The starting design is a helical minibinder of 93 residues, modelled against an HDIG domain-containing protein from Clostridiaceae. All structures and binding effects described here are computed predictions, and none has been measured in an experiment.

Target sequence: MNKMEIFDQLQNYLLNKKKPSQYIKNMMEDGKFNEEPFDVFLELRNTEQEKKFHPEGNVLNHTLMVVDEAAKVKDESSDVIVFMWAALLHDIGKSKTTIKRNNRWTSYDHDIVGKDLAERFLYKFGLDDDFVKKVSSLIRWHMQILYVNRNLPYANLKKMVSEVSIKDISLLSVCDRMGRGNLNDKDICDINKQNEYFVKKAQNEQKKLSFQM

Starting binder sequence: MEPIAVRILRRFLEAAEDQPPEQRRRNRPLLEDLLRRKEQGSGKPTAEDRRRFRRTLRELGADEATVDSFVLLILYVDDDDRAAEILDEAEGR

The predicted pose of the binder on its target:
Amino acid sequence: MNKMEIFDQLQNYLLNKKKPSQYIKNMMEDGKFNEEPFDVFLELRNTEQEKKFHPEGNVLNHTLMVVDEAAKVKDESSDVIVFMWAALLHDIGKSKTTIKRNNRWTSYDHDIVGKDLAERFLYKFGLDDDFVKKVSSLIRWHMQILYVNRNLPYANLKKMVSEVSIKDISLLSVCDRMGRGNLNDKDICDINKQNEYFVKKAQNEQKKLSFQM
Amino acid sequence: MEPIAVRILRRFLEAAEDQPPEQRRRNRPLLEDLLRRKEQGSGKPTAEDRRRFRRTLRELGADEATVDSFVLLILYVDDDDRAAEILDEAEGR
């Protein structure tokens, strides 16, 4: 298959399968991802994660679990195609940022790097700028829920809400948190509470911007 | 890869872009100077640097424990592994 046929098949699975991960794994085993630009997914398979937080293992395993969570809620998003591509590509930056430090795996700035890598990947398929920027903006901001819940000084809700819908980034952030192994009921409760706080803070920031119209 | 302190200062600069004009005019030069000093590996922090940076972090929404962590990380720590430990604790990792 040529690269456009592989892209179309991948997109079809993202949009139409209840559990896209199974079909995407089959594409990989069939060698569909062996050549540029899809070899980025092999790089994610080769990228380790800290097992305490990611018992599912490598970055690709995590990503495919997030895609399956995203498939469950995609119809709540503003644009199903944008949302599902954001879920698939959200951690692409980890292929370039993951290092072992102090006997732990870290991936600082993978959201910033991931925005650029996702744009480079998507532009290879003749997609318009608006679509590519919508996907890459979701990727850029997918860590904000962590920063907001910790009240970190580099949480940037004003810029986030100017670039993405609160609903879409909230859905993606919850899918990202849910796409992990060994979650118990307390973990799920904590994810929902952290999302509620995040949405409230983002909505407050959005109201401030509306008053400046 | 860049030192942790440099990467974090870039994030602070991005967050500061959206501050009210008075805060941005005050905070951006400080953050740019701190970034330059960290890139060069030079400069001893002054008491005024500490006071100004604490104010900047509060204006960016940090609580006092977070202010203390980033003051330590940016102004007083040179060892990148120690900086990573402070950052991970601040992020709840």

The binder's first helix lies across the target, with I4 and R7 against target Y108, R7 and R11 pairing with target D109, and E14 pairing with target R140 and K159. Binder F12, L57, L60, A62 and F70 gather around P153 in a target loop. The binder's fifth helix sets D80 and D81 beside target R101, then runs past target Y108 toward R150. Each mutant is made from the best design so far and compared with it.

Upon R7→A + L57→R, the complex is predicted to form far less readily. Binder R7 had lain against target Y108 and formed a salt bridge with D109, while binder L57 rested on target P153. The mutant cannot be placed reliably, so its contacts are unknown. Removing a charge pair and bringing a charge into a nonpolar cluster are both plausible costs.

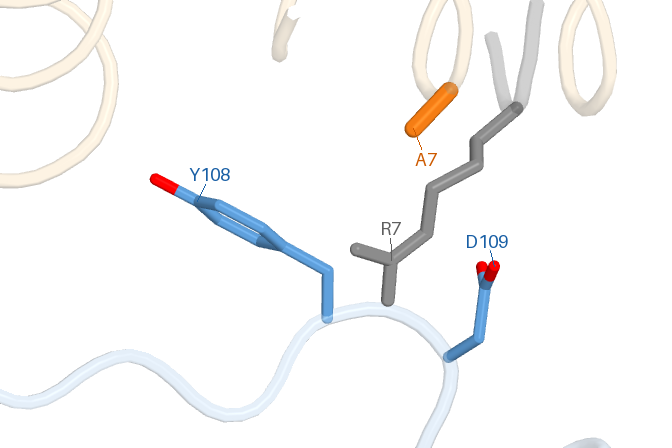
R7→A beside target Y108 and D109, with the old side chain in gray, the new one in orange and the target's residues in blue. In every panel, a dashed line is a polar contact in that particular model; only those that persist from model to model count as bonds in the text.

With L60→I + G92→D, the modelled association seems to deteriorate sharply. Binder I60 still meets target P153, though neighbouring binder A62 no longer does. Where binder G92 only grazed target R150, the aspartate reaches target F53 and pairs with R104. Binder D18 also loses its backbone hydrogen bond to target K158. These mixed gains and losses do not explain so large a drop.

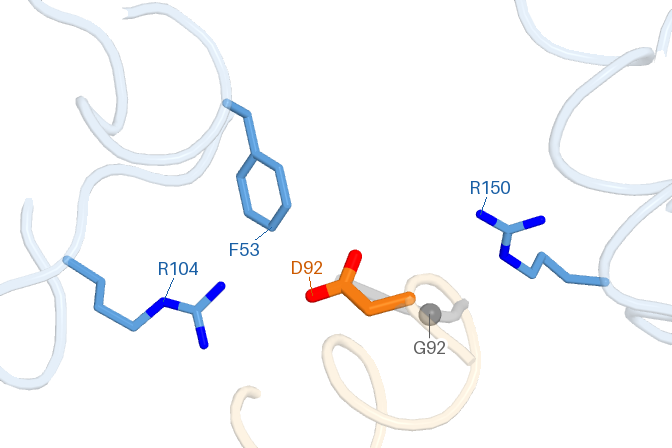
G92→D with target F53, R104 and R150.

Following I4→F + E89→W, the binder is expected to bind much more weakly. Binder I4 had sat against target Y108, and binder E89 had a backbone hydrogen bond to target R150. No dependable arrangement emerges for the mutant. Either aromatic ring may be too bulky for its site, but their effects cannot be separated.

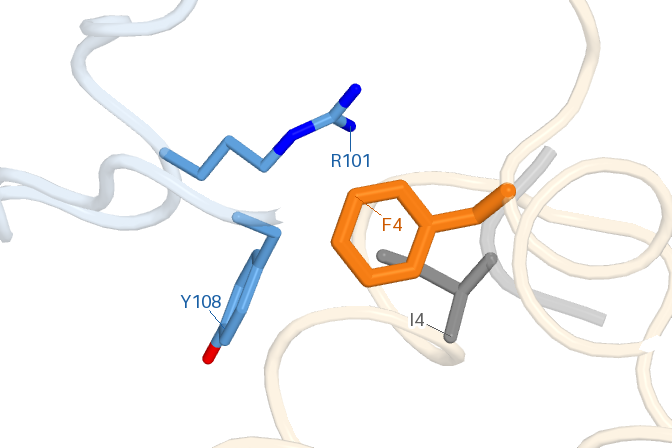
I4→F near target R101 and Y108.

Computed against the best design so far, I4→M + L60→F is negative for binding. Binder M4 stays on target Y108 and binder F60 on target P153, but binder A62 again leaves that proline. Keeping the same nonpolar partners is apparently not enough, perhaps because side-chain shape determines how snugly they fit.

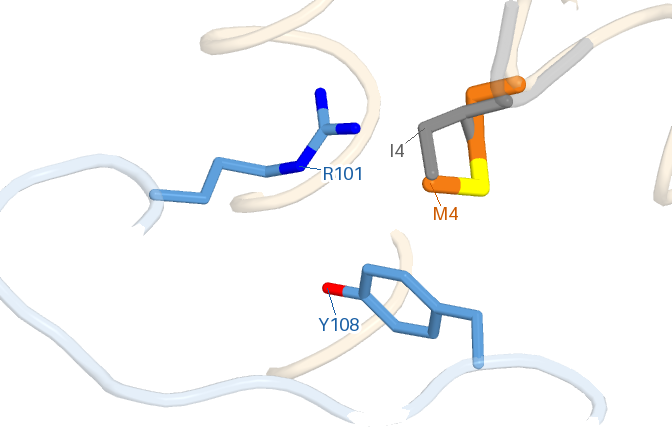
I4→M alongside target R101 and Y108.

Upon I8→T + F70→L, the modelled complex forms much less readily. The ring of binder F70 had spanned target L152, P153 and Y154, whereas leucine reaches only the proline. Binder T8 merely brushes target Y154, which the isoleucine had pressed against. Both substitutions thin the nonpolar cover on this loop, a likely cost that a new hydrogen bond from binder R11 to target Y147 does not offset.

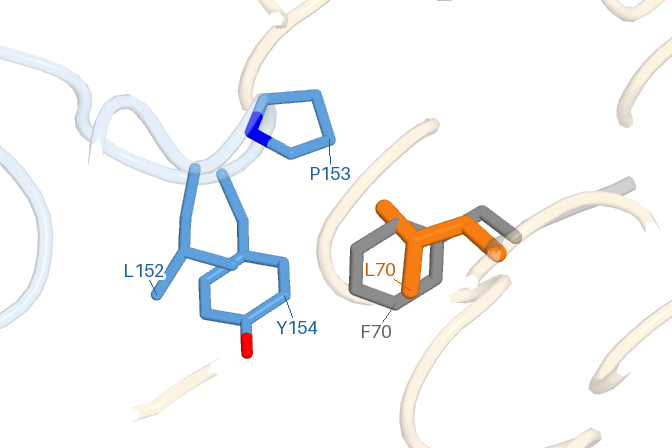
F70→L with target L152, P153 and Y154.

With R11→Y + F12→L, the predicted association seems to deteriorate. Binder L12 keeps the phenylalanine's partners, target P153 and Y154. Binder Y11 still lies against target I112 and Y154, but leaves Y147 and replaces the salt bridges to D109 and D111 with a hydrogen bond to D109. A neutral hydroxyl is probably a poorer match than arginine for this acidic patch.

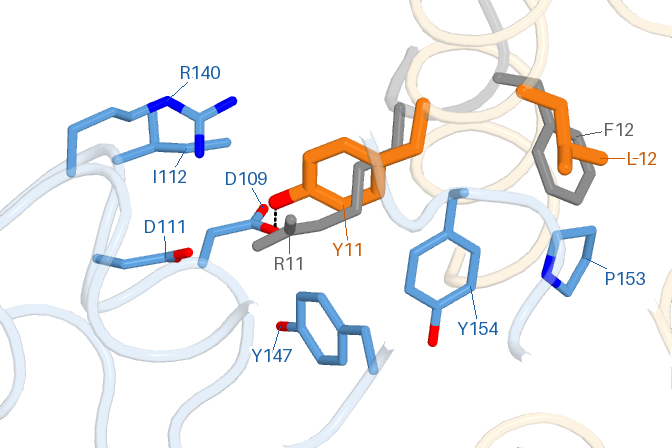
R11→Y + F12→L among target D109, D111, I112, Y147, P153 and Y154.

Following R11→S + E91→D, the binder is predicted to bind far more weakly. Its position on the target becomes uncertain, so only the old contacts offer clues. Serine has neither the charge nor the reach that binder R11 used at target D109 and D111, and shortening binder E91 may break its hydrogen bond to target Y154.

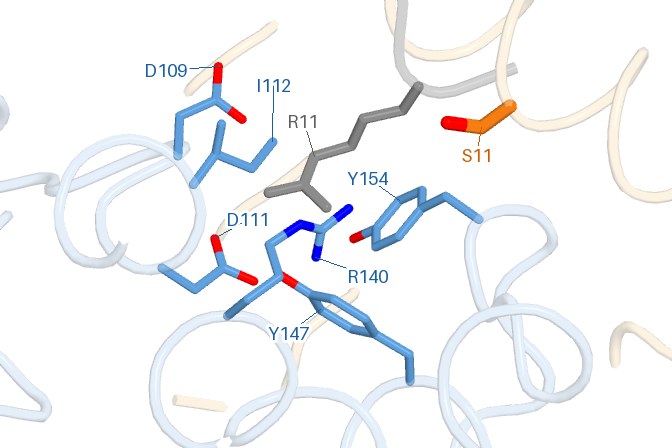
R11→S with target D109, D111, I112, R140, Y147 and Y154.

For R7→W + G61→Q, the computed outcome is strongly negative for binding. Binder W7 stays against target Y108, but offers target D109 a hydrogen bond in place of a salt bridge. Nearby, binder R11 loses target D111 and I112, and binder I8 loses target Y154. Binder position 61 only skims target N151 before and after, so the likelier problem is the large indole disturbing the first helix.

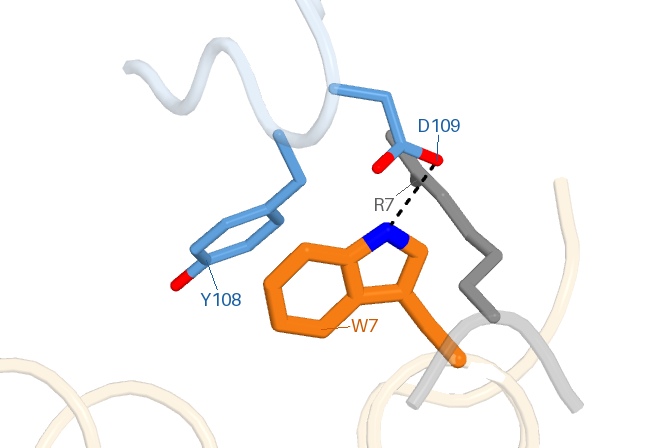
R7→W beside target Y108 and D109.

Upon F12→T + T66→S, the complex is predicted to form more readily. Binder T66 had hardly engaged the target loop, whereas serine hydrogen-bonds to the backbone of target R150 and N151. Binder T12 gives up the ring's close contact with target P153 and Y154, yet binder D63 now bonds to target N151 and binder A15 meets target N156. Smaller side chains may let the loop settle differently, though neither substitution can take the credit alone. Both are carried forward in the new best design so far.

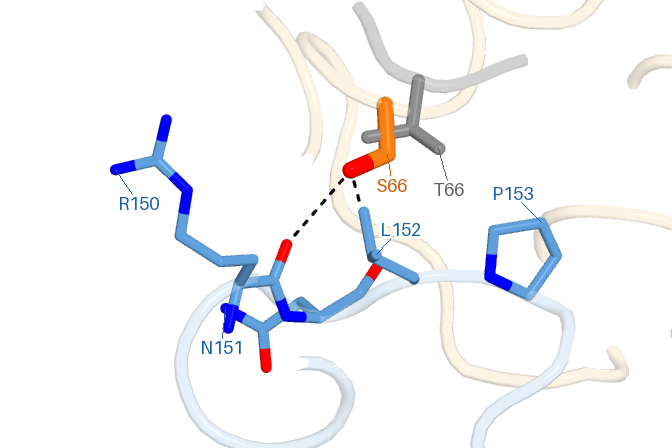
T66→S with target R150, N151, L152 and P153.

With D80→Y + A84→N, the modelled association seems to deteriorate greatly. Both binder positions had engaged target R101, the aspartate through a salt bridge and the alanine through close packing. The mutant yields no trustworthy complex, but losing the negative charge and adding bulk could each spoil the fit around that arginine.

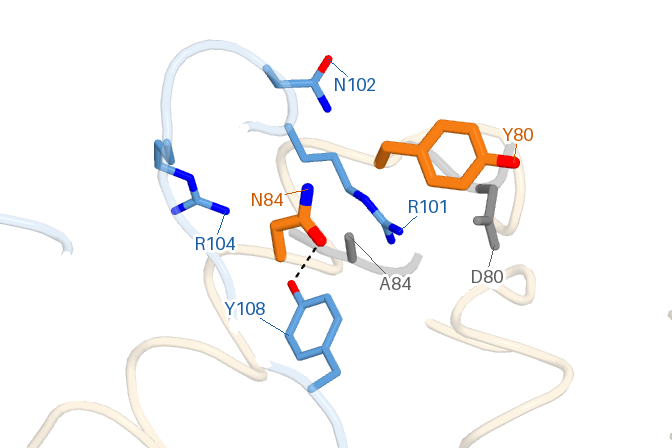
D80→Y + A84→N near target R101, N102, R104 and Y108.

Following D81→L + D88→Q, predicted binding is much weaker. Binder L81 still touches target R101 and N102, but without the salt bridge or backbone hydrogen bond. In the best design so far, binder D88 pairs with target R104 and hydrogen-bonds to Y108, whereas glutamine simply rests against target R104 and T106. Stripping acids from a helix that faces target arginines probably costs more than the new contacts return.

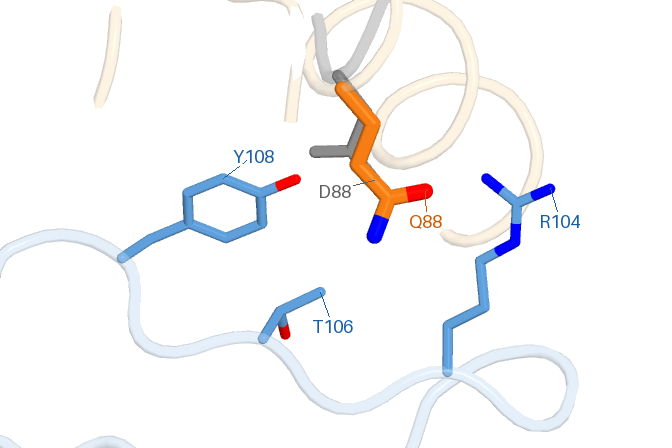
D88→Q with target R104, T106 and Y108.

Computed against the best design so far, D63→F + S66→W comes out negative for binding. Binder W66 keeps the hydrogen bond to the backbone of target R150 and leans on R150 and L152, but loses the bond to N151. Binder F63 holds target N151 only backbone to backbone. This edge of the loop appears better served by small polar side chains than by aromatic ones.

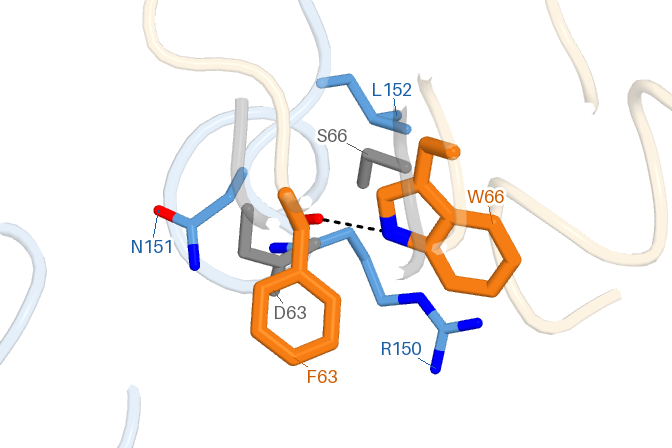
D63→F + S66→W beside target R150, N151 and L152.

Upon D81→V + E85→Q, the complex is expected to form about as readily. Binder V81 loses the salt bridge to target R101 but keeps its backbone hydrogen bond and packing with N102, which binder position 85 scarcely reaches in either form. The charge on binder D81 therefore looks dispensable. That casts suspicion on D88→Q in the earlier pair, although leucine and valine need not behave alike. The mutant is not carried forward.

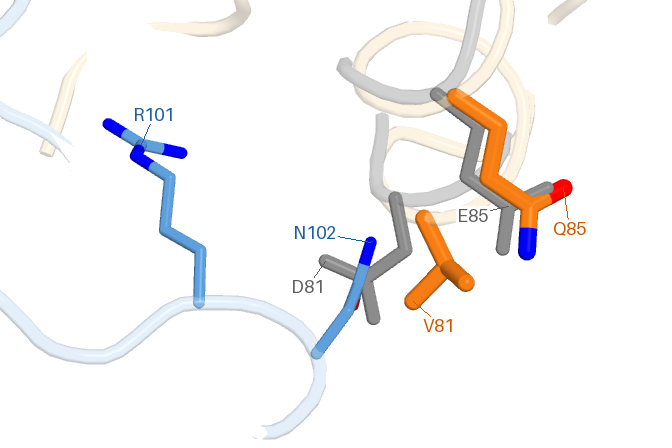
D81→V + E85→Q with target R101 and N102.

With T12→L + F70→W, the predicted association seems to deteriorate markedly. Binder L12 restores contact with target P153 and Y154, and binder W70 touches both while losing target L152. Binder S66 also loses its hydrogen bonds to the backbone of target R150 and N151. The combined bulk may push the loop away from that serine.

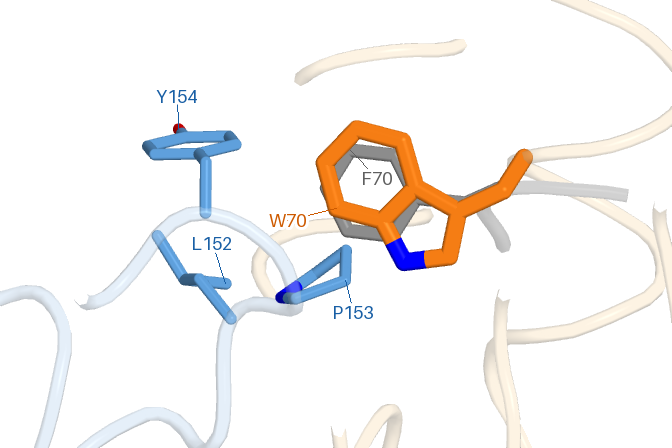
F70→W against target L152, P153 and Y154.

Following E14→Y + A15→Y, the binder is computed to bind far more weakly. Binder E14 had formed salt bridges with target R140 and K159, and binder A15 had fitted against target Y154 and N156. The mutant has no reliable docking geometry. The tyrosines remove a well-matched charge and put a ring where a methyl group sat, and either change could be responsible.

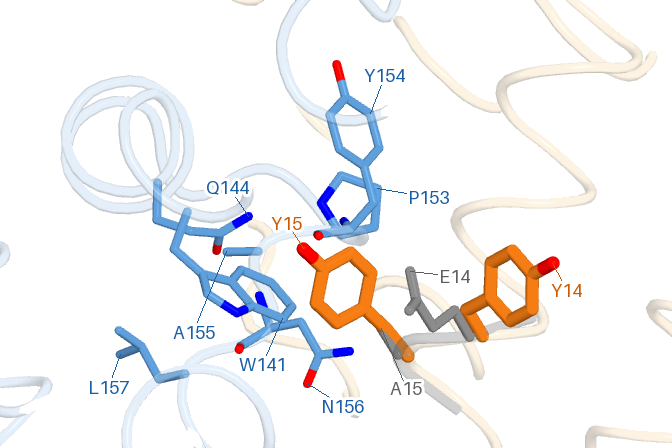
E14→Y + A15→Y laid onto the earlier design's pose, near target W141, Q144, Y154 and N156.

For E14→K + D63→N, the computed effect on binding is strongly negative. Binder K14 finds no lasting partner, plausibly because target R140 and K159 repel the reversed charge. Binder N63 still touches target N151 but no longer hydrogen-bonds to it. Binder R11 and A15 also lose target I112 and N156, respectively, suggesting that the first helix loosens.

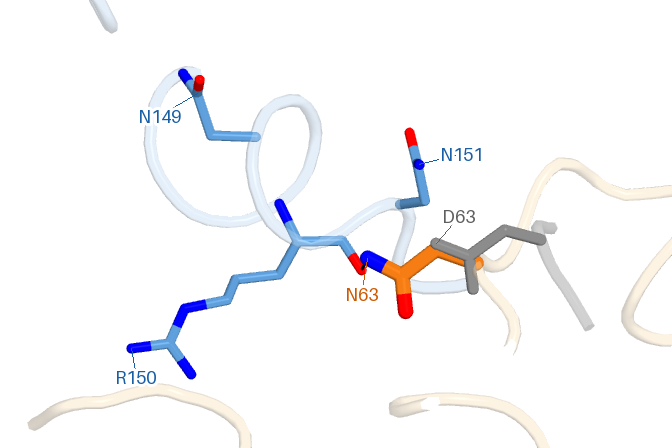
D63→N with target N149, R150 and N151.

Upon T12→F + P29→A, the modelled complex forms far less readily. Binder T12 had only brushed target Y154, binder P29 had no persistent target contact, and the mutant cannot be positioned with confidence. Contacts do not explain this result, especially as the starting design accommodated F12. Replacing the proline might alter the binder's own shape, but that is conjecture.

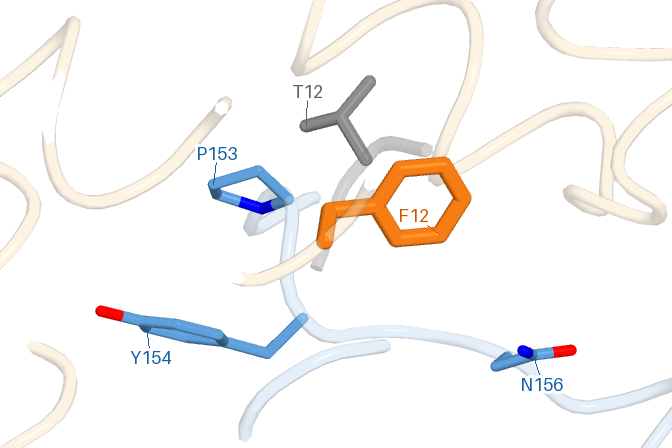
T12→F near target P153, Y154 and N156.

With T12→M + D18→S, the predicted association seems to improve. Binder M12 settles against target P153, which threonine did not reach. Binder S18 keeps the packing and backbone hydrogen bond with target K158 and adds a hydrogen bond to N156, while binder R7 slips off target Y108. Flexible methionine may fill space without displacing the loop, and serine may suit its polar neighbour, but their contributions are not separated. Both substitutions are kept.

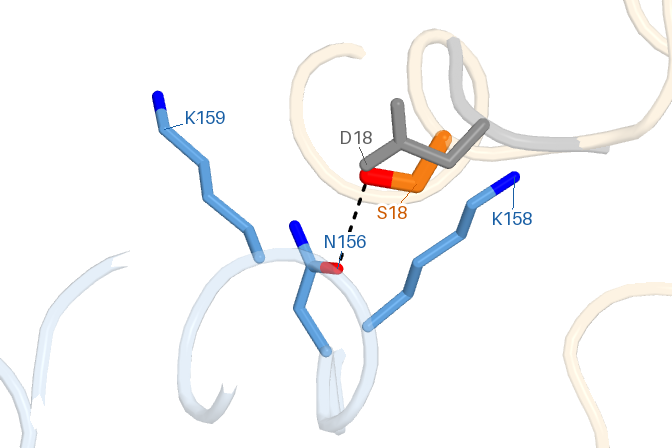
D18→S with target N156, K158 and K159.

This last mutant is the best design overall. It differs from the start by F12→M + D18→S + T66→S, has a confidently modelled interface, and is predicted to bind far better than the starting design.

Final binder sequence: MEPIAVRILRRMLEAAESQPPEQRRRNRPLLEDLLRRKEQGSGKPTAEDRRRFRRTLRELGADEASVDSFVLLILYVDDDDRAAEILDEAEGR

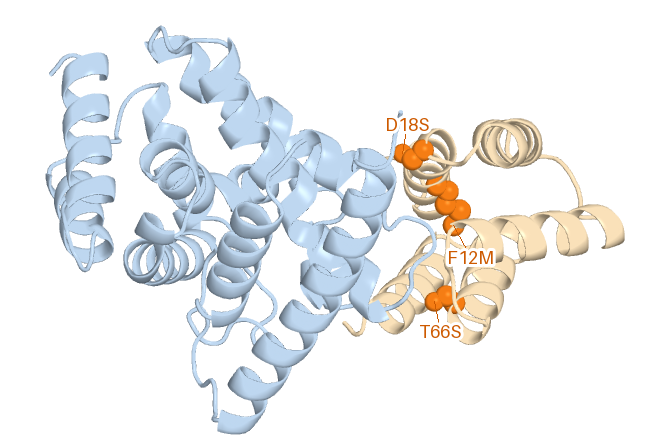
The whole final complex, with the target in pale blue, the binder in pale orange and the side chains that differ from the start as orange spheres.

For this target, the predictions favor a closely fitted nonpolar surface around target L152, P153 and Y154, supplied by binder I8, M12, L57, L60, A62 and F70. Around that surface they favor small side chains: binder S66 for the backbone of target R150 and N151, binder D63 for target N151, and binder A15 and S18 for target N156. Because the substitutions came in pairs, these preferences at individual positions remain inferences.

The predictions also favor matched charges. Binder R7 and R11 serve the acidic patch of target D109 and D111, binder E14 serves target R140 and K159, and binder D80 and D88 serve target R101 and R104, whereas binder positions 81 and 85 appear able to do without their acids. The changes to avoid are neutralizing or reversing the matched charges, placing a charge in the cluster around target P153, shrinking or enlarging binder F70, and crowding the interface with new aromatic rings.